A nanobody against the toxin RelE

The surface this nanobody covers is made of helices with several hydrophobic side chains, bordered by loops and a short piece of strand that offer backbone groups for hydrogen bonding. It belongs to RelE, an addiction module toxin from Betaproteobacteria.

Here is the target: MVEFWTVHPPAKGPMAAWYKVMRGAAFANFAAVRSVFNSADKVGQFTVFNVGGGGYRVVVAIHFNRQKLYIRHVFTHAEYDRWSARLRSGK

And here is the starting nanobody: EVQLVESGGGQVETGGSLRLSCQASGSISDIEPIAWFRQRPGKEREFVATIGWRSSHATYGSSVKGRFTISRDNAKSTVYLQMNSLKPEDTAVYYCYAYSSTGYSWGQGTQVTVSS

Modelled complex:
């Protein structure tokens, strides 16, 4: 089953374009991702991208050896801040 | 916002070469990658190549690797796609795409036609 990310309506266009770059480039590792997407951040096992004019954070599990992308969350900036704060304090 | 203008398309014979240009203007300080996509007749837009706006790292789609080269001239705010060993299946409208934390932009496209 092909799983597509859950998308906030205003993010749909920017996320589709971002996804096409991610799939097409087949990045070998996080350093390669960061060289192209300068604002990408590594948070634990996840890679976090800024998408849609700074309105959204896309949390992705990337399996570089298998070239698989698993979108775990699509957050607004505020939702991401709460989520990441819970991780830091999450005991 | 970012404006993108493509140029350099045209008709060329199989085995020939073309160089496309994508000039960026406006709020270019926020660009992260610039990419080339293409849309072949009856197909969806497909990835061709990308380069970082602030790095020399470039990656290519498998169908063009080894034949196409993406490069950047920061002084002119321009990204180039050098297309060599062109084939009829490279016939498409080529689009420049810019991604940033503040938004995204597509150019209007430039037609490339490779005749046999």
């Amino acid at each position: 089953m092909v799983e597509f990310w859950t998308v906030h309506p205003p993010a749909k266009g920017p996320m589709a374009a971002w996804y096409k770059v991610m799939r097409g480039a087949a990045f070998a590792n996080f350093a390669a991702v960061r060289s192209v997407f300068n604002s990408a951040d590594k948070v634990g096992q996840f890679t976090v991208f800024n998408v849609g004019g700074g309105g959204y954070r896309v949390v992705v599990a990337i399996h570089f050896n298998r070239q698989k992308l698993y979108i775990r969350h699509v957050f607004t900036h505020a939702e991401y801040d709460r989520w990441s704060a819970r991780l830091r304090s999450g005991k | 916002e970012v404006q993108l203008v493509e140029s350099g398309g045209g008709q060329v014979e199989t085995g020939g070469s073309l160089r496309l240009s994508c000039q960026a203007s406006g709020s270019i300080s926020d660009i992260e990658p610039i990419a080339w996509f293409r849309q072949r007749p009856g197909k969806e837009r497909e990835f061709v190549a990308t380069i970082g706006w602030r790095s020399s790292h470039a990656t290519y789609g498998s169908s063009v690797k080894g034949r196409f080269t993406i490069s950047r001239d920061n002084a002119k705010s321009t990204v180039y796609l050098q297309m060599n060993s062109l084939k009829p299946e490279d016939t498409a409208v080529y689009y420049c795409y810019a991604y940033s934390s503040t938004g995204y932009s597509w150019g209007q496209g430039t037609q490339v036609t490779v005749s046999s």

Residues are numbered sequentially along each chain, not by an antibody scheme. Every structure and every verdict on binding here is computed, and none is measured. We compare each candidate with the reference, the best design so far, which at first is the starting nanobody.

We begin in the binder's CDR3 with Ser101 to Ala. The serine's backbone hydrogen-bonds to the backbone of target Gly53 and Gly54. The candidate ranks about the same, so serine stays. Alanine only grazes Gly53, which suggests that those bonds contribute little.

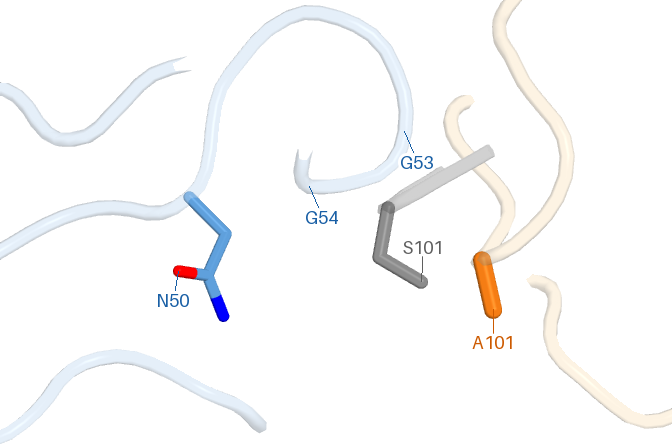
Ser101 to Ala, with the old side chain gray, the new one orange, and target Asn50, Gly53 and Gly54 blue. These views use one predicted model apiece and draw its polar contacts as dashes; some don't hold up in repeat predictions, and the text doesn't count them.

Next is Tyr97 to Lys, also in CDR3, where the ring rests against target Ala17. This is a poorer predicted binder, and we keep tyrosine. The lysine cannot be placed reliably, so contacts offer no explanation, though a flexible, charged chain is plausibly a poor partner for alanine's methyl group.

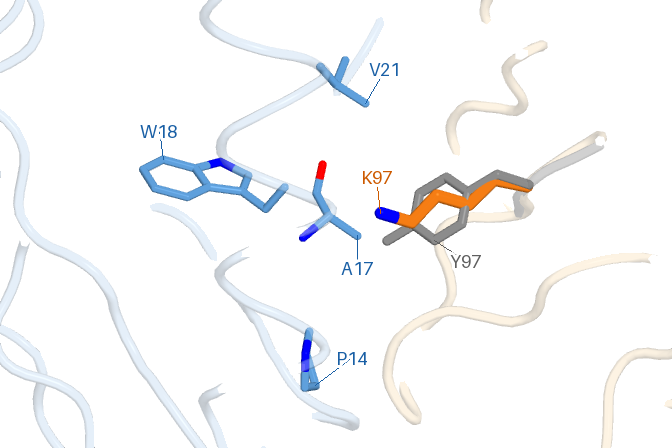
Tyr97 to Lys, laid onto the earlier design's pose, with target Pro14, Ala17, Trp18 and Val21.

Now take Glu32 to Val in CDR1 with Thr59 to Met in CDR2. The glutamate lies against target Phe37 and Ser39, hydrogen-bonding to the Ser39 side chain and the backbone of Asn38 and Ser39. The threonine touches target Ala25. Predicted affinity is lower, and the pair is dropped. Neither new residue has a dependable position. Valine's side chain cannot hydrogen-bond, but either substitution could be responsible.

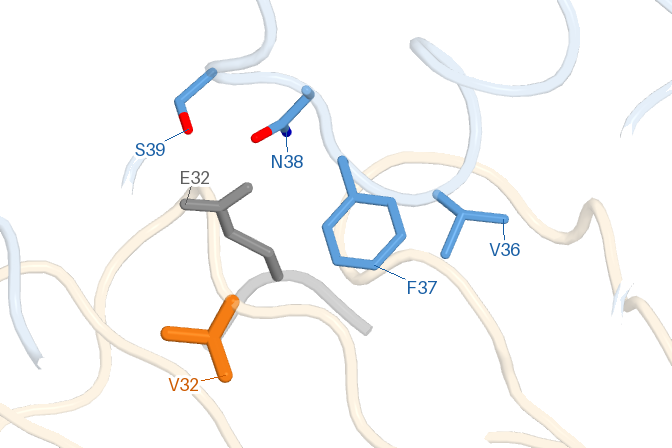
Glu32 to Val beside target Val36, Phe37, Asn38 and Ser39.

Within CDR2, a candidate combines Gly52 to Asp and His57 to Ser. The glycine brushes target Ser35 and Val36, while the histidine leans on both and on Ala32. It ranks worse and is set aside. The new geometry is uncertain; the cost might come from losing the ring, from putting a charge beside the helix, or both.

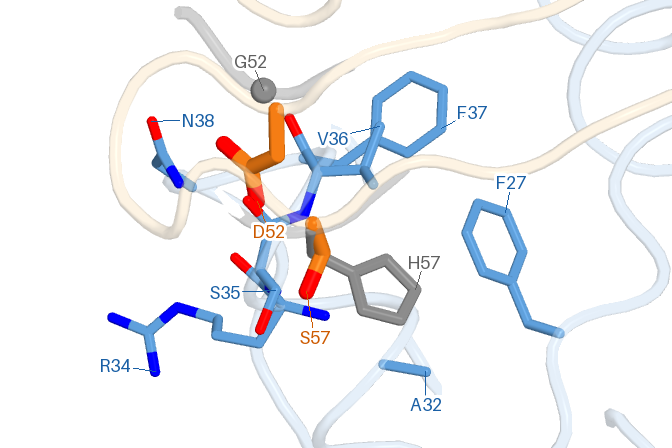
His57 to Ser and Gly52 to Asp, laid onto the earlier design's pose, near target Ala32, Ser35 and Val36.

Back in CDR3 we have Tyr104 to His, where tyrosine covers target Gly13 and Pro14. The candidate is predicted to bind more tightly and becomes the reference. Histidine keeps the Pro14 contact and gives up Gly13. A smaller, more polar ring seems sufficient against proline, although the contacts do not explain the gain.

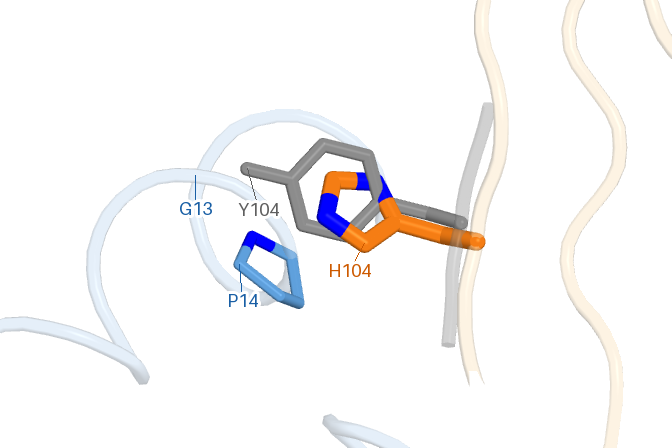
Tyr104 to His beside target Gly13 and Pro14.

With His104 in place, consider Ser55 to Gly in CDR2. The serine hydrogen-bonds to the backbone of target Ser35. This substitution is predicted to weaken binding, so serine remains. No trustworthy placement emerges for the glycine, but removing the hydroxyl and loosening the loop could both matter.

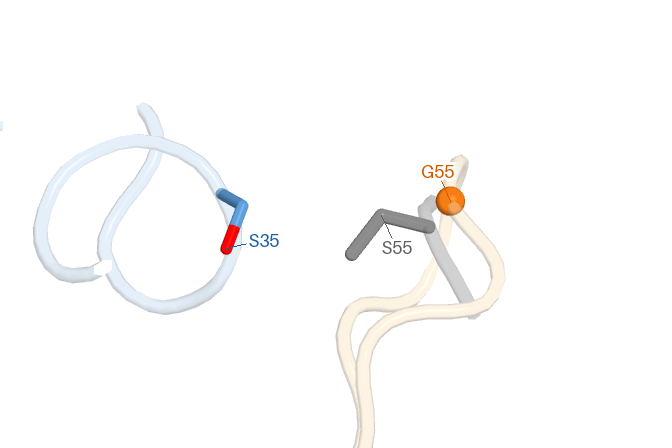
Ser55 to Gly beside target Ser35.

What about Glu32 to Gln? The binder's glutamate rests on target Ser39, bonding to its side chain and to the backbone of Asn38 and Ser39. The candidate is predicted to bind more weakly, and glutamate stays. Glutamine retains the Ser39 contacts but loses the bond to Asn38. The two residues are nearly the same shape, so this loop probably prefers a charged carboxylate, which accepts hydrogen bonds through both oxygens.

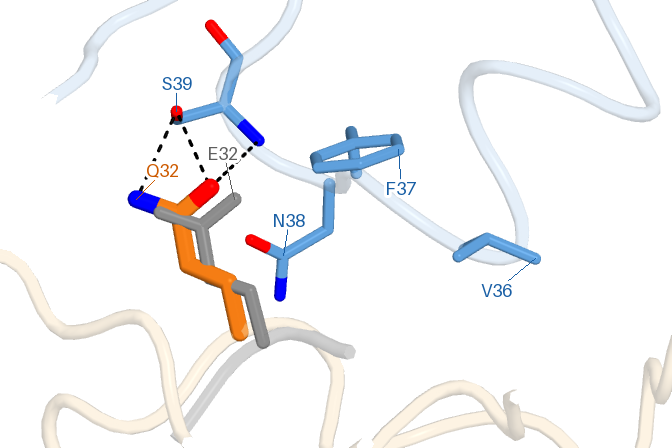
Glu32 to Gln with target Val36, Phe37, Asn38 and Ser39.

Another candidate pairs Ser55 to Gln in CDR2 with Gly103 to Ser in CDR3. Ser55 has its bond to the backbone of target Ser35, and Gly103 just reaches target Gly53. The result is a poorer predicted binder, and neither is kept. Glutamine skims target Arg34, Ser35 and Asn38 without that bond, Ser103 remains marginal, and binder Tyr99 loses touch with target Val51. A short hydroxyl side chain may suit position 55, consistent with the glycine result, though the effects are not separated here.

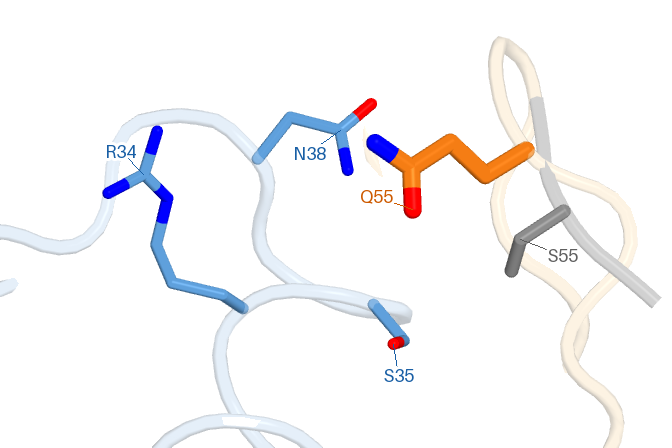
Ser55 to Gln near target Arg34, Ser35 and Asn38.

Now Tyr99 to Phe removes a hydroxyl from CDR3. The tyrosine contacts target Phe37, Asn50 and Val51, and hydrogen-bonds to the backbone of Asn50 and Val51. Predicted affinity is higher, and Phe99 joins the reference. The ring now settles among target Ala17, Trp18, Val21 and Phe37, while the binder's own Phe37, in the framework, gains contact with Ala17. Burial among these nonpolar side chains is apparently worth more than the hydrogen bonds given up.

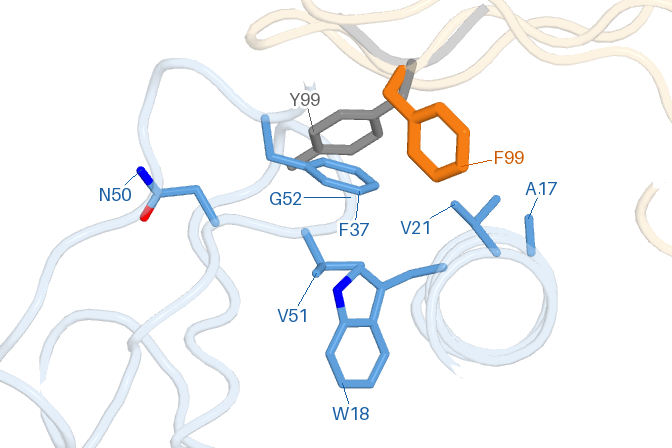
Tyr99 to Phe among target Ala17, Trp18, Val21, Phe37, Asn50 and Val51.

We turn to Gly52 to Lys in CDR2, where glycine makes only glancing contact with target Ser35 and Val36. This ranks worse, and glycine is retained. Lysine presses on both residues and hydrogen-bonds to target Asn38, while binder Thr50 gains contact with Val36 and binder His57 a bond to Ser35. But the binder's Arg54 and Ser55 lose their bonds to Asn38 and Ser35 respectively, and His57 leaves target Ala32. A side chain here probably disturbs neighbors whose contacts matter more than its own.

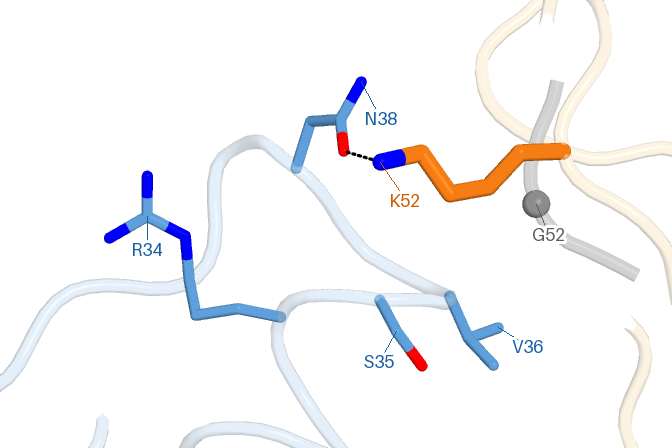
Gly52 to Lys with target Arg34, Ser35, Val36 and Asn38.

Pro33 to Phe in CDR1 arrives together with His104 to Gln in CDR3. The proline sits on target Val36 and Phe37, and the histidine on target Pro14. This is a better predicted binder, and both substitutions go forward. Phenylalanine keeps proline's partners and also reaches target Val21, while glutamine stays on Pro14. Binder Thr50 gains target Val36, and binder Glu32 shifts its packing from Ser39 to Asn38; binder Phe37 loses Ala17, and binder Arg54 its bond to Asn38. Fuller hydrophobic coverage is a plausible reason, but this pair cannot assign the credit.

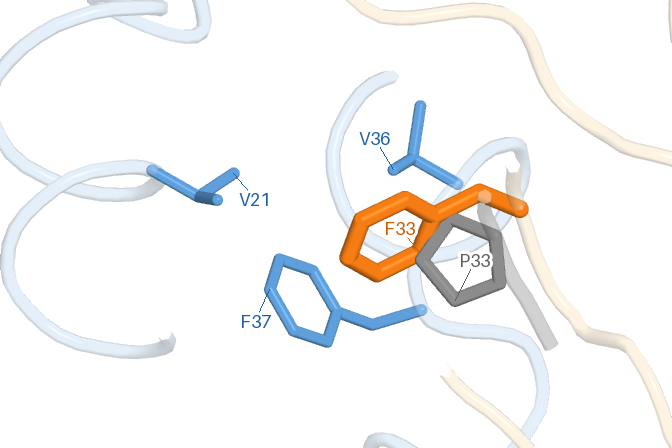
Pro33 to Phe against target Val21, Val36 and Phe37.

On this reference come Glu32 to Ser and Thr59 to Met. The glutamate bonds to the target loop at Asn38 and Ser39, and the threonine now touches target Ala25 and Phe27. The pair is predicted to weaken binding and is discarded. Methionine keeps threonine's partners, whereas serine bonds to target Asn38 and the backbone of Val36 and Asn38, leaving Ser39. That points toward position 32 without isolating it.

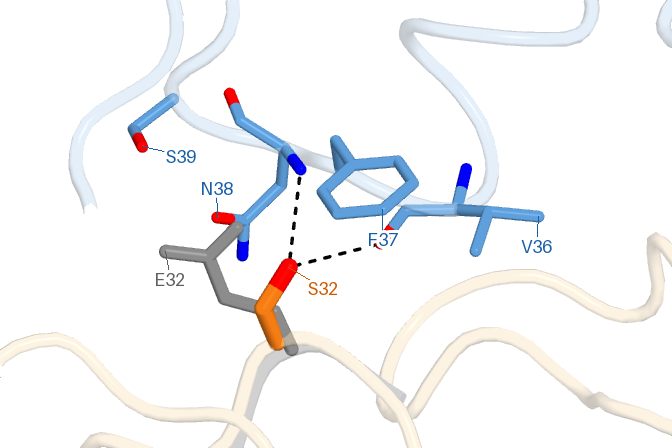
Glu32 to Ser beside target Val36, Phe37, Asn38 and Ser39.

Ser100 to Thr alters a CDR3 residue that has no consistent contact with the target. Predicted affinity is essentially unchanged, and the reference stands. Threonine only brushes target Gly53, so its extra methyl group probably finds little to do.

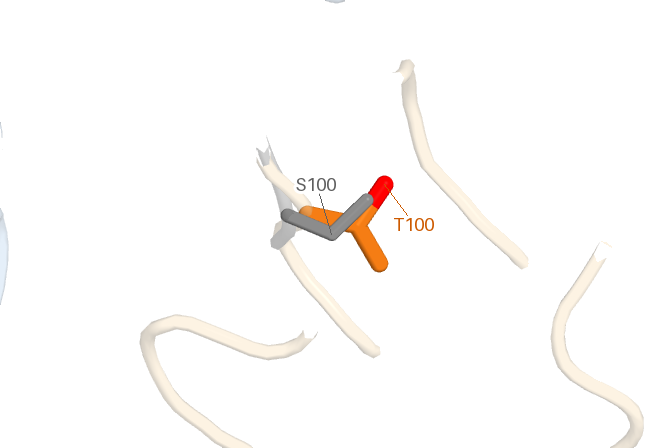
Ser100 to Thr, with no target residue near enough to be drawn.

Here is Glu32 to Ser by itself, again replacing the carboxylate that bonds to target Asn38 and Ser39. It is predicted to bind more weakly, so we keep glutamate. Serine again bonds to target Val36 and Asn38 and misses Ser39, showing that this substitution is costly even without Met59. Taken with the glutamine result, it suggests that both reach and charge matter.

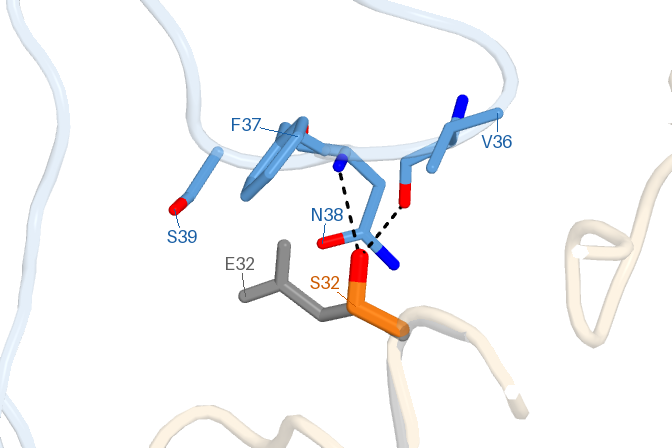
Glu32 to Ser with target Val36, Phe37, Asn38 and Ser39.

Phe33 to Pro with Gln104 to Tyr restores the starting residues at both binder positions. The phenylalanine spans target Val21, Val36 and Phe37, and the glutamine rests on target Pro14. The candidate ranks worse and is not adopted. Tyrosine still meets Pro14, but proline falls short of Val21, and among other shifts binder Thr50 loses Val36. Either substitution may contribute, especially as tyrosine has already ranked below histidine at 104.

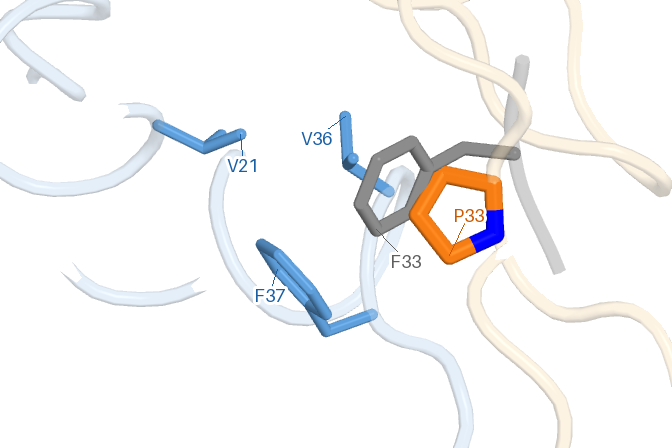
Phe33 to Pro beside target Val21, Val36 and Phe37.

Then we have Phe33 to Ala, changing only the CDR1 ring that lies across target Val21, Val36 and Phe37. Predicted affinity is lower, and phenylalanine stays. Alanine touches only Val36, and binder Glu32 no longer leans on Asn38. The binder's Phe37 and Phe99 regain target Ala17, and Phe99 also Trp18, evidently without compensating. With position 33 isolated, we can infer that its large ring is valuable for bridging this hydrophobic patch.

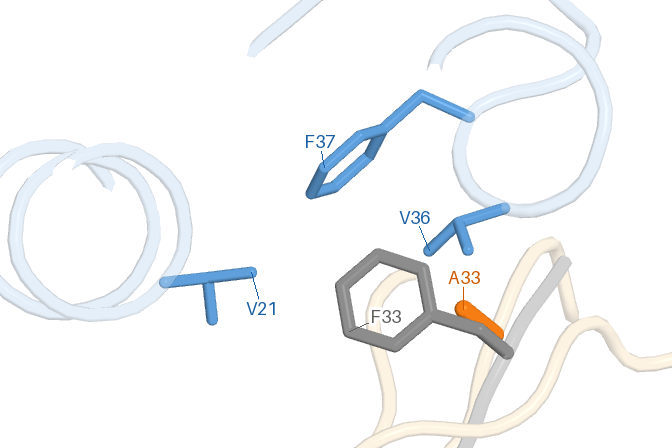
Phe33 to Ala with target Val21, Val36 and Phe37.

The best design overall carries Pro33 to Phe, Tyr99 to Phe and Tyr104 to Gln. It ranks far better than the start, and its interface is predicted with moderate confidence.

Its sequence is: EVQLVESGGGQVETGGSLRLSCQASGSISDIEFIAWFRQRPGKEREFVATIGWRSSHATYGSSVKGRFTISRDNAKSTVYLQMNSLKPEDTAVYYCYAFSSTGQSWGQGTQVTVSS

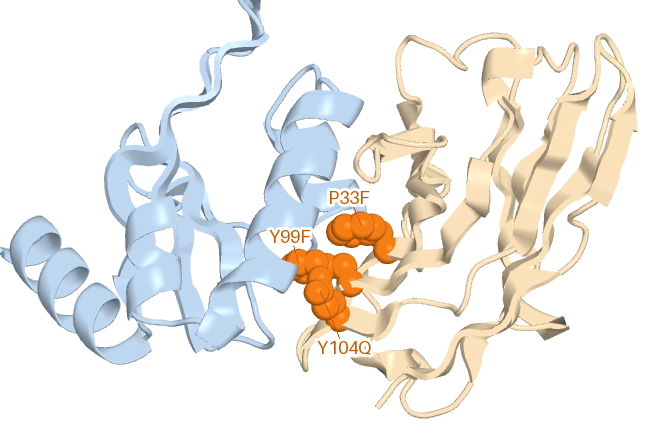
The whole final complex, with the target pale blue, the binder pale orange, and side chains that differ from the start as orange spheres.

So what does this target want? The predictions favor nonpolar aromatic rings at binder positions 33 and 99, against the patch formed by target Val21, Val36 and Phe37, and tyrosine over lysine at 97, against target Ala17. The binder's framework residues Phe37 and Phe47 extend that coverage, and its Glu44 forms a modelled salt bridge with target Lys20, though no candidate tests these.

Around that core, the predictions favor glutamate at binder position 32 for the target's Asn38 and Ser39 loop, serine at 55 for the backbone of target Ser35, and glycine at 52. Position 104 appears to suit a polar side chain smaller than tyrosine against target Pro14, although glutamine is never tested alone. The small changes at 100 and 101 make little difference. What the predictions disfavor is shrinking the ring at 33, shortening or neutralizing Glu32, replacing Ser55, and crowding CDR2 at 52, even when the new side chain makes contacts of its own.